Researcher: The target is chorismate mutase from Caldisphaera.

Target sequence: MENSLEEIEKLRENIDEIDFQIIDLLNKRISICKEIGKVKFSKKIKVIDLKREKEVLDKAGNYRKIFENIIELCRKEQTDNMEKV

Starting nanobody: QVQLVESGGGLVQAGGSLRLSCAASGRTDSIKLMGWFRQAPGKEREFVAAILSRLGGTYYADSVKGRFTISRDNAKNTVYLQMNSLKPEDTAVYYCAAMLKYSYPFYEPGLYDYWGQGTQVTVSS

Predicted complex (target, then binder):
């Protein structure tokens, strides 16, 4: 029992490291998303771009639902930046 | 609780190579990420490279990508920075740093809990 819990804990530590890398990539993606938002604001382009969103989701494979949430977060960050500016 | 000691600095001509070492001691089990920073005179400490402790993922500043390689030897609790194709702009004091909790952004010096004393790298033209 205790050895099996130790094995699980070690595997969870590996997952934690993977999650750190995933979070770093998400932060990088959001940073680029914010830069795109600045361009959209300056050129009066709408935040929502359904053609682009379809392209992203079509590439997502089994992770489509995850990418739907990532896209929603990107739209939120672009809207929040416009409100601050 | 963690001590970091850098070594391997020195004087080298442009185009040359150096390998820095950072030996960690103390409660090294708690280290999540080890990094290298550098500081030139009159400048702020800037991120160079980092390596994750368990699976070995690596990160590099854009200015050193393709020239520097971070690696580690877990048995020795030591992290290395192989510096190739050195430029005079690489001249700085190089510091090893350890992060005990996953924190973003990893390139911010203020998120690192322990620091070495630094080793001088001088690249002559």
């Amino acid at each position: 029992m205790e050895n099996s819990l130790e094995e699980i804990e070690k595997l969870r530590e590996n997952i934690d490291e993977i999650d750190f890398q995933i979070i770093d990539l998400l932060n990088k993606r959001i940073s680029i998303c914010k830069e795109i938002g600045k361009v959209k604001f300056s050129k009066k382009i709408k935040v929502i771009d359904l053609k682009r969103e379809k392209e992203v989701l079509d590439k997502a494979g089994n992770y489509r639902k995850i990418f739907e949430n990532i896209i929603e977060l990107c739209r939120k960050e672009q809207t929040d930046n416009m409100e601050k500016v | 609780q963690v001590q970091l000691v850098e070594s391997g600095g020195g004087l080298v001509q442009a185009g040359g190579s150096l390998r820095l070492s950072c030996a960690a001691s103390g409660r090294t089990d708690s280290i999540k990420l080890m990094g290298w920073f550098r500081q030139a005179p009159g400048k702020e400490r800037e991120f160079v490279a980092a390596i994750l402790s368990r699976l070995g993922g690596t990160y590099y500043a854009d200015s050193v990508k393709g020239r520097f390689t971070i690696s580690r030897d877990n048995a020795k609790n030591t992290v290395y920075l192989q510096m190739n194709s050195l430029k005079p702009e690489d001249t700085a004091v190089y510091y090893c740093a350890a992060m005990l909790k996953y924190s973003y952004p990893f390139y911010e010096p203020g998120l690192y809990d322990y620091w070495g004393q630094g080793t001088q790298v001088t690249v002559s033209s």

Modeller: All structures and binding outcomes here are computed, and none has been tested by experiment.

Researcher: Numbering sequentially along each chain, what does L55N/Y104R do to the nanobody?

Modeller: Leu55 in CDR2 lies against the target's Asn14, Glu17 and Ile18, and Tyr104 in CDR3 against its Asp24 and Asn27. The mutant ranks far lower than the starting design, with no dependable binding pose. Losing a hydrophobic contact and an aromatic one may both matter, but their effects can't be separated.

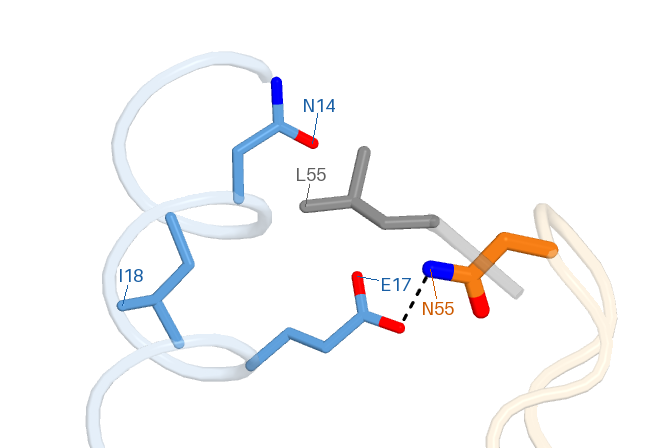
L55N is shown near Asn14, Glu17 and Ile18, with the old side chain gray, the new one orange and target residues blue. Here and below, any dashes link polar atoms that lie close in one sampled model; the text goes by what most predictions agree on, which may be fewer bonds.

Researcher: What about L52Y?

Modeller: Leu52, in CDR2, nestles against the target's Glu17, Phe20 and Gln21. Tyrosine is predicted to impair binding, and the complex is too uncertain to read contacts from. A long, rigid ring may be harder to accommodate in these surroundings.

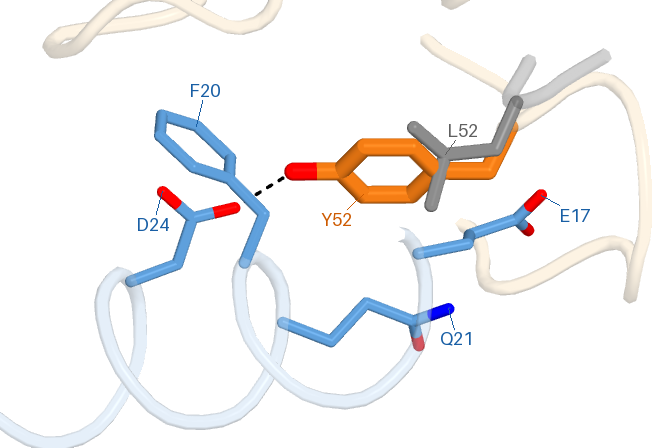
L52Y is shown with the target's Glu17, Phe20, Gln21 and Asp24.

Researcher: And L52F, the same ring without the hydroxyl?

Modeller: It replaces the same leucine contacts with Glu17, Phe20 and Gln21, and ranks lower, again without a reliable placement. The hydroxyl alone therefore seems unlikely to explain the tyrosine result.

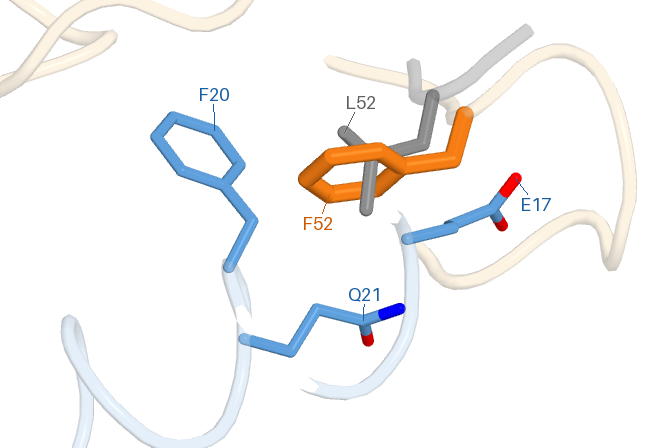
L52F appears beside the target's Glu17, Phe20 and Gln21.

Researcher: How does Y59V fare?

Modeller: Tyr59, also in CDR2, rests on the target's Phe20. Valine is predicted to impair binding. No trustworthy pose emerges, but a short, branched side chain plausibly can't reach the surface that the ring covers.

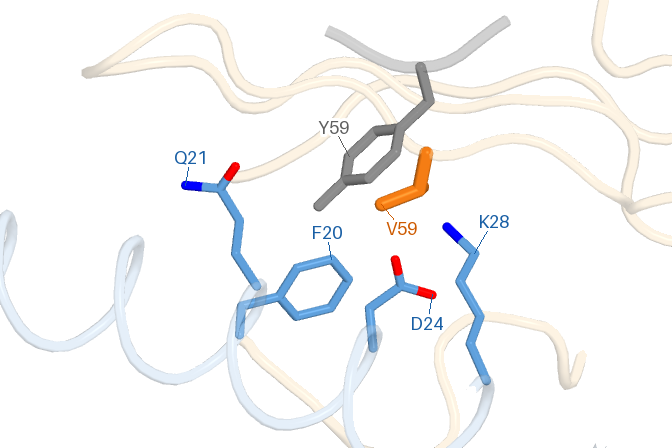
Y59V is drawn with the target's Phe20, Gln21, Asp24 and Lys28.

Researcher: What happens with L52E/Y102M?

Modeller: Leu52 touches the target's Glu17, Phe20 and Gln21, while Tyr102 in CDR3 touches Asp16, Glu17 and Phe20. The mutant ranks about level, so the starting design remains the incumbent. Glu52 hydrogen-bonds to Gln21, but leaves Phe20 and brings its negative charge near Glu17. Met102 keeps contact with Glu17 and Phe20, and the binder's Tyr104 now reaches Phe20 too. Gains and losses may be cancelling.

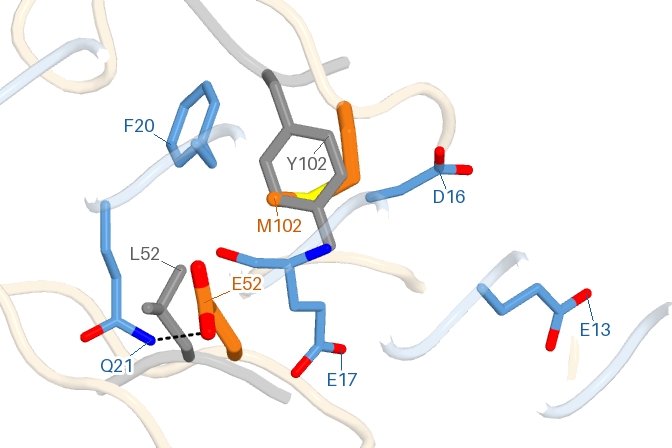
L52E/Y102M is shown among the target's Glu13, Asp16, Glu17, Phe20 and Gln21.

Researcher: Suppose L52F is paired with a CDR3 substitution, as L52F/F106Y?

Modeller: Alongside Leu52's contacts with Glu17, Phe20 and Gln21, this involves Phe106, which leans on the target's Phe20 and Asp24. Predicted binding is essentially unchanged, and the incumbent stays. Both new rings keep their predecessors' partners, and the binder's Tyr59 gains a hydrogen bond to Asp24. Since L52F alone ranks lower, F106Y appears to compensate, and a ring at 52 evidently can fit in some settings.

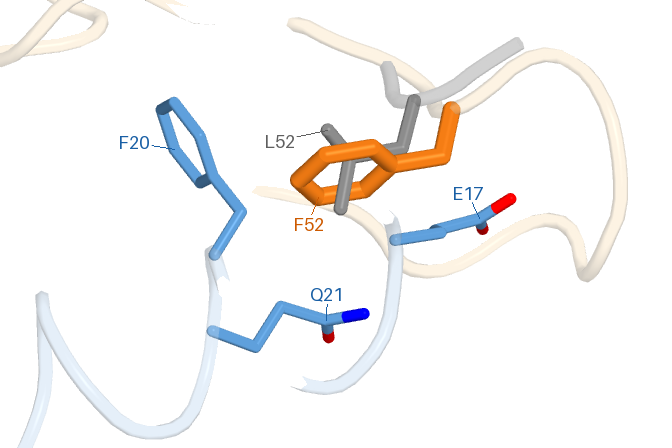
The L52F substitution is shown against the target's Glu17, Phe20 and Gln21.

Researcher: What does Y59N give?

Modeller: It exchanges the tyrosine lying on the target's Phe20 for a small amide, and ranks lower. The model can't place this mutant with confidence. Together with valine, it suggests that position 59 needs the reach and flat face of a ring.

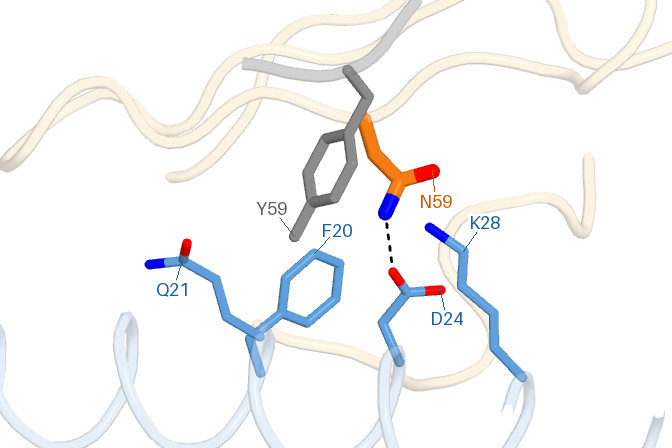
Y59N appears with the target's Phe20, Gln21, Asp24 and Lys28.

Researcher: And Y104G/F106D in CDR3?

Modeller: Tyr104 covers the target's Asp24 and Asn27, and Phe106 covers Phe20 and Asp24. The pair is predicted to impair binding and yields no convincing pose. Stripping out both rings, loosening the loop with glycine and putting an acid near Asp24 could each contribute.

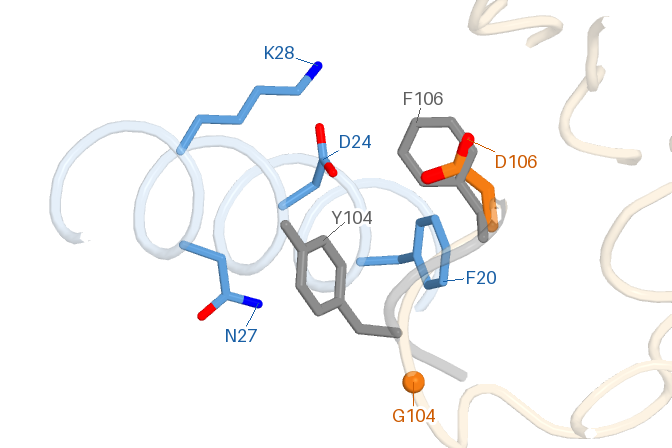
Y104G/F106D is drawn near the target's Phe20, Asp24, Asn27 and Lys28.

Researcher: How about R54Y?

Modeller: Arg54 in CDR2 forms a salt bridge with the target's Glu13 and hydrogen bonds to Asn14 and the Lys10 backbone. It also lies along Glu13 and Glu17, with its own backbone bonded to Glu17. The mutant ranks lower, and its pose is unresolved. Tyrosine probably can't replace arginine's positive charge and multiple hydrogen-bond donors on this acidic patch.

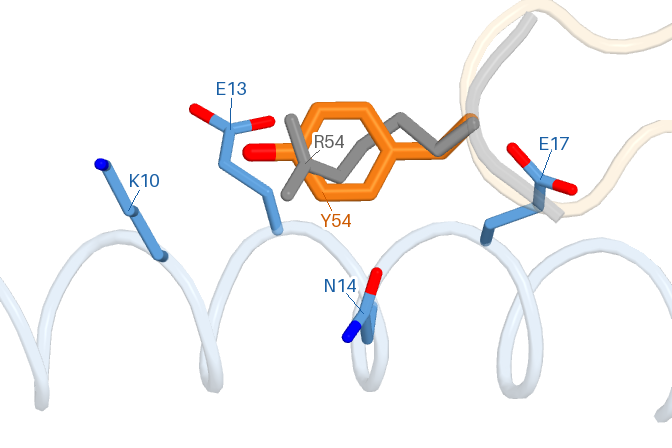
R54Y is shown with the target's Lys10, Glu13, Asn14 and Glu17.

Researcher: What is the effect of S103A?

Modeller: Ser103 in CDR3 only grazes the target's Phe20. The ranking hardly moves, so the substitution isn't kept. Alanine is just as peripheral, which suggests that the serine hydroxyl contributes little.

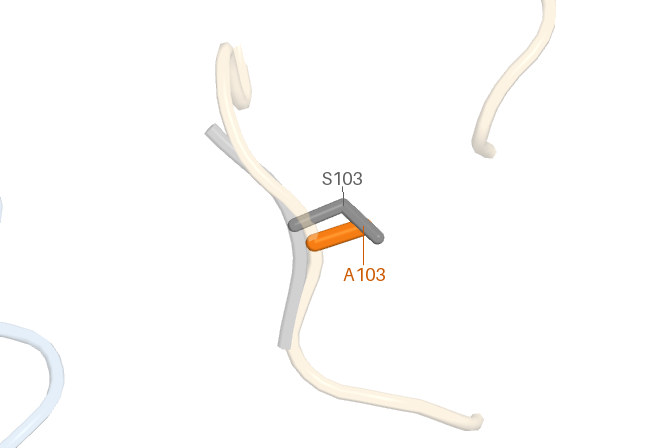
S103A is shown with no target residue close enough to be drawn.

Researcher: Where does L52K/R54N land?

Modeller: Leu52 sits on the target's Glu17, Phe20 and Gln21, and Arg54 holds the Glu13 salt bridge and its neighboring hydrogen bonds. This mutant ranks far lower, with no credible docking arrangement. Lysine might seem suited to Glu17, but it places a charge beside Phe20, while asparagine is too short and neutral to mimic arginine. Either or both could be responsible.

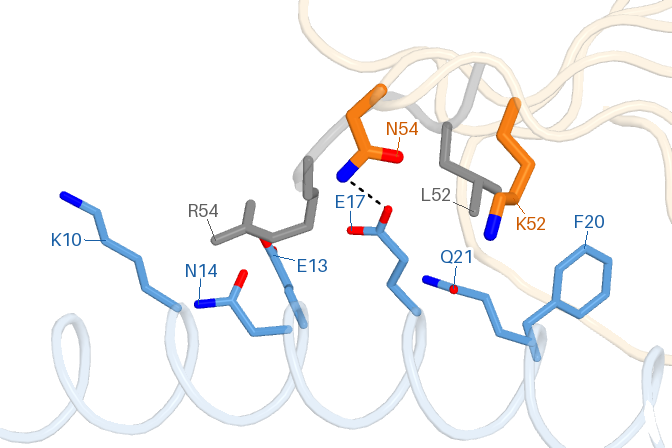
L52K/R54N appears with the target's Lys10, Glu13, Asn14, Glu17, Phe20 and Gln21.

Researcher: What about moving a hydroxyl within CDR3, with Y102F/F106Y?

Modeller: Tyr102 contacts the target's Asp16, Glu17 and Phe20, and Phe106 contacts Phe20 and Asp24. The swap is predicted to improve binding and becomes the incumbent. Both rings keep their partners, while the binder's Leu55 loses its packing against Glu17, so the contacts don't explain the gain. Position 102 may prefer a less polar side chain and 106 may welcome a hydroxyl near Asp24, but the credit belongs to the pair.

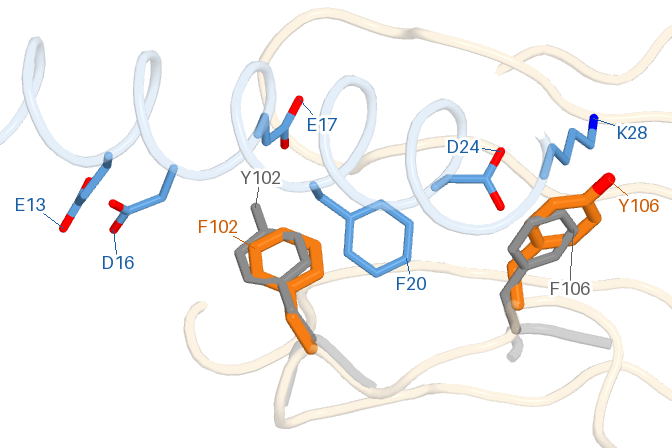
Y102F/F106Y is shown with the target's Glu13, Asp16, Glu17, Phe20, Asp24 and Lys28.

Researcher: From that incumbent, what does L52Y/F102Y do?

Modeller: Leu52 still meets the target's Glu17, Phe20 and Gln21, and Phe102 meets Asp16, Glu17 and Phe20. The mutant ranks far lower and has no well-defined pose. It repeats a substitution that is unfavorable alone and undoes part of the favorable pair. Tyr106 is present, so it apparently doesn't offset tyrosine at 52 as it does phenylalanine.

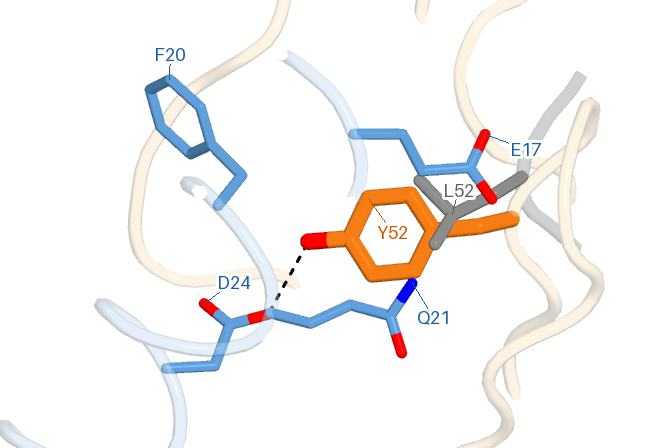
The L52Y substitution is drawn beside the target's Glu17, Phe20, Gln21 and Asp24.

Researcher: And F102L?

Modeller: This removes the ring lying against the target's Asp16, Glu17 and Phe20. It ranks higher, so Leu102 joins Tyr106 in the incumbent. Leucine keeps Glu17 and Phe20 but gives up Asp16. Elsewhere, the binder's Lys32 gains a salt bridge to Glu13, and Tyr106 slips off Asp24. A smaller hydrophobic side chain may let the loops settle more comfortably while still covering Phe20.

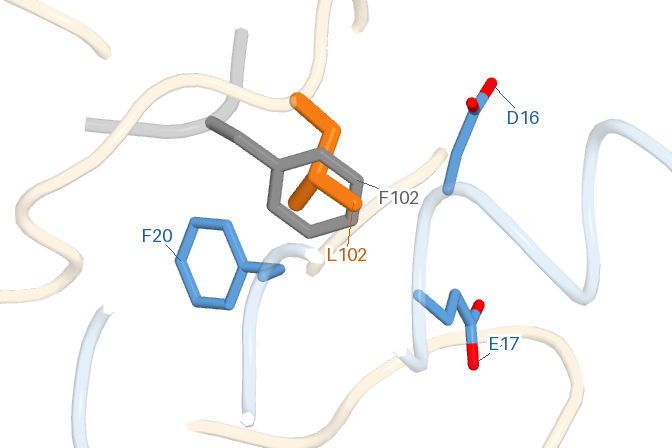
F102L is shown next to the target's Asp16, Glu17 and Phe20.

Researcher: What if the charge at 54 is reversed, with R54E?

Modeller: In the incumbent, Arg54 runs along the target's Lys10, Glu13 and Glu17, with its salt bridge and hydrogen bonds intact. Glutamate is predicted to impair binding. It retains the packing and backbone hydrogen bond with Glu17, but loses the links to Lys10, Glu13 and Asn14. Its carboxylate now sits near Glu13 and Glu17, so repulsion probably adds to the cost of losing arginine's network.

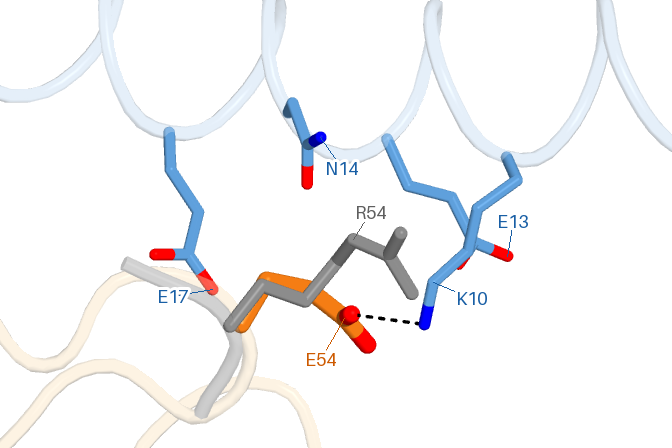
R54E appears among the target's Lys10, Glu13, Asn14 and Glu17.

Researcher: How does Y59F compare?

Modeller: Tyr59 by now touches both Phe20 and Asp24 on the target. Phenylalanine ranks higher and is carried forward. The ring keeps those contacts and adds Gln21. On the binder, Leu33 in CDR1 regains contact with Phe20, and Tyr106 returns to Asp24, now with a hydrogen bond. Read with valine and asparagine, this suggests that the ring is what matters, and dropping its hydroxyl may help the neighbors fit around Asp24.

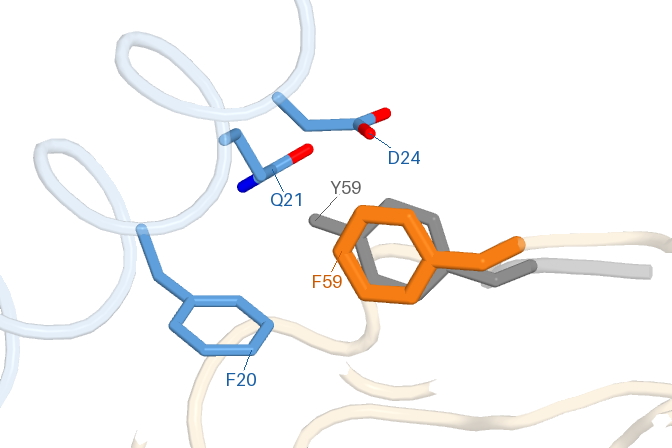
Y59F is drawn against the target's Phe20, Gln21 and Asp24.

Researcher: What does Y104N do?

Modeller: Tyr104 now spans the target's Phe20, Ile23, Asp24 and Asn27, and hydrogen-bonds to Asp24. The mutant ranks lower. Asn104 still touches Phe20 and Ile23 but loses Asp24 and Asn27, and the binder's Tyr106 also loses its hydrogen bond to Asp24. Tyrosine's length probably lets it cover this stretch of helix while supporting the neighboring ring.

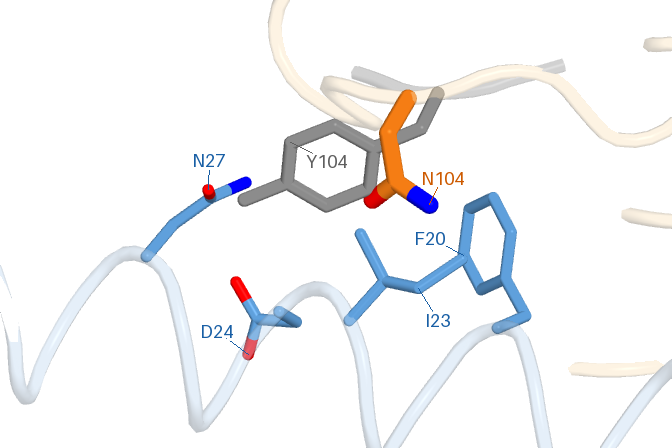
Y104N is shown with the target's Phe20, Ile23, Asp24 and Asn27.

Researcher: Which design is best overall?

Modeller: The incumbent, carrying Y59F/Y102L/F106Y. It ranks far higher than the starting nanobody, although its predicted interface is only moderately confident.

Final sequence: QVQLVESGGGLVQAGGSLRLSCAASGRTDSIKLMGWFRQAPGKEREFVAAILSRLGGTFYADSVKGRFTISRDNAKNTVYLQMNSLKPEDTAVYYCAAMLKLSYPYYEPGLYDYWGQGTQVTVSS

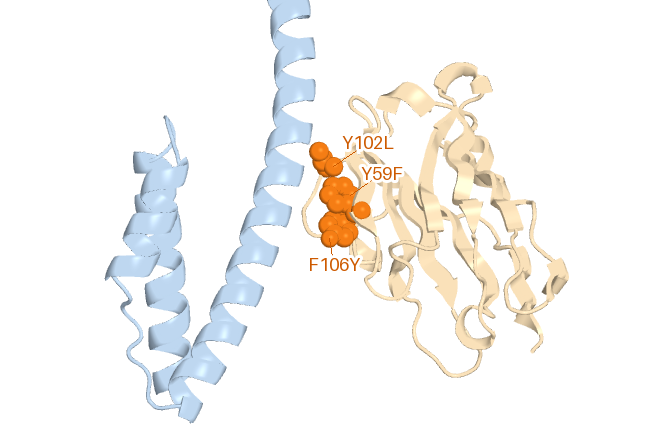
The whole final complex is shown with the target pale blue, the binder pale orange and the side chains that differ from the start as orange spheres.

Researcher: So what does this target want from a binder?

Modeller: The predictions favor hydrophobic cover for the target's Phe20, with polar partners for the acidic residues flanking it on the helical surface. The binder's Leu33, Leu52, Phe59, Leu102, Tyr104 and Tyr106 surround that ring. Position 59 does best with a plain aromatic ring and 102 with a compact hydrophobe, while tyrosines at 104 and 106 combine packing with hydrogen bonds to Asp24. Toward the other end, Arg54 supplies the positive charge for Glu13, the backbone of binder residues 53 to 55 hydrogen-bonds to Glu17, and Leu55 covers Asn14 and Ile18. Position 103 tolerates alanine as well as serine.

The predictions argue against replacing Arg54, especially given the nearby acids, and against short side chains at 59 or 104. Leucine is the safest choice at 52, where tyrosine fares poorly, and phenylalanine or glutamate only breaks even alongside another substitution.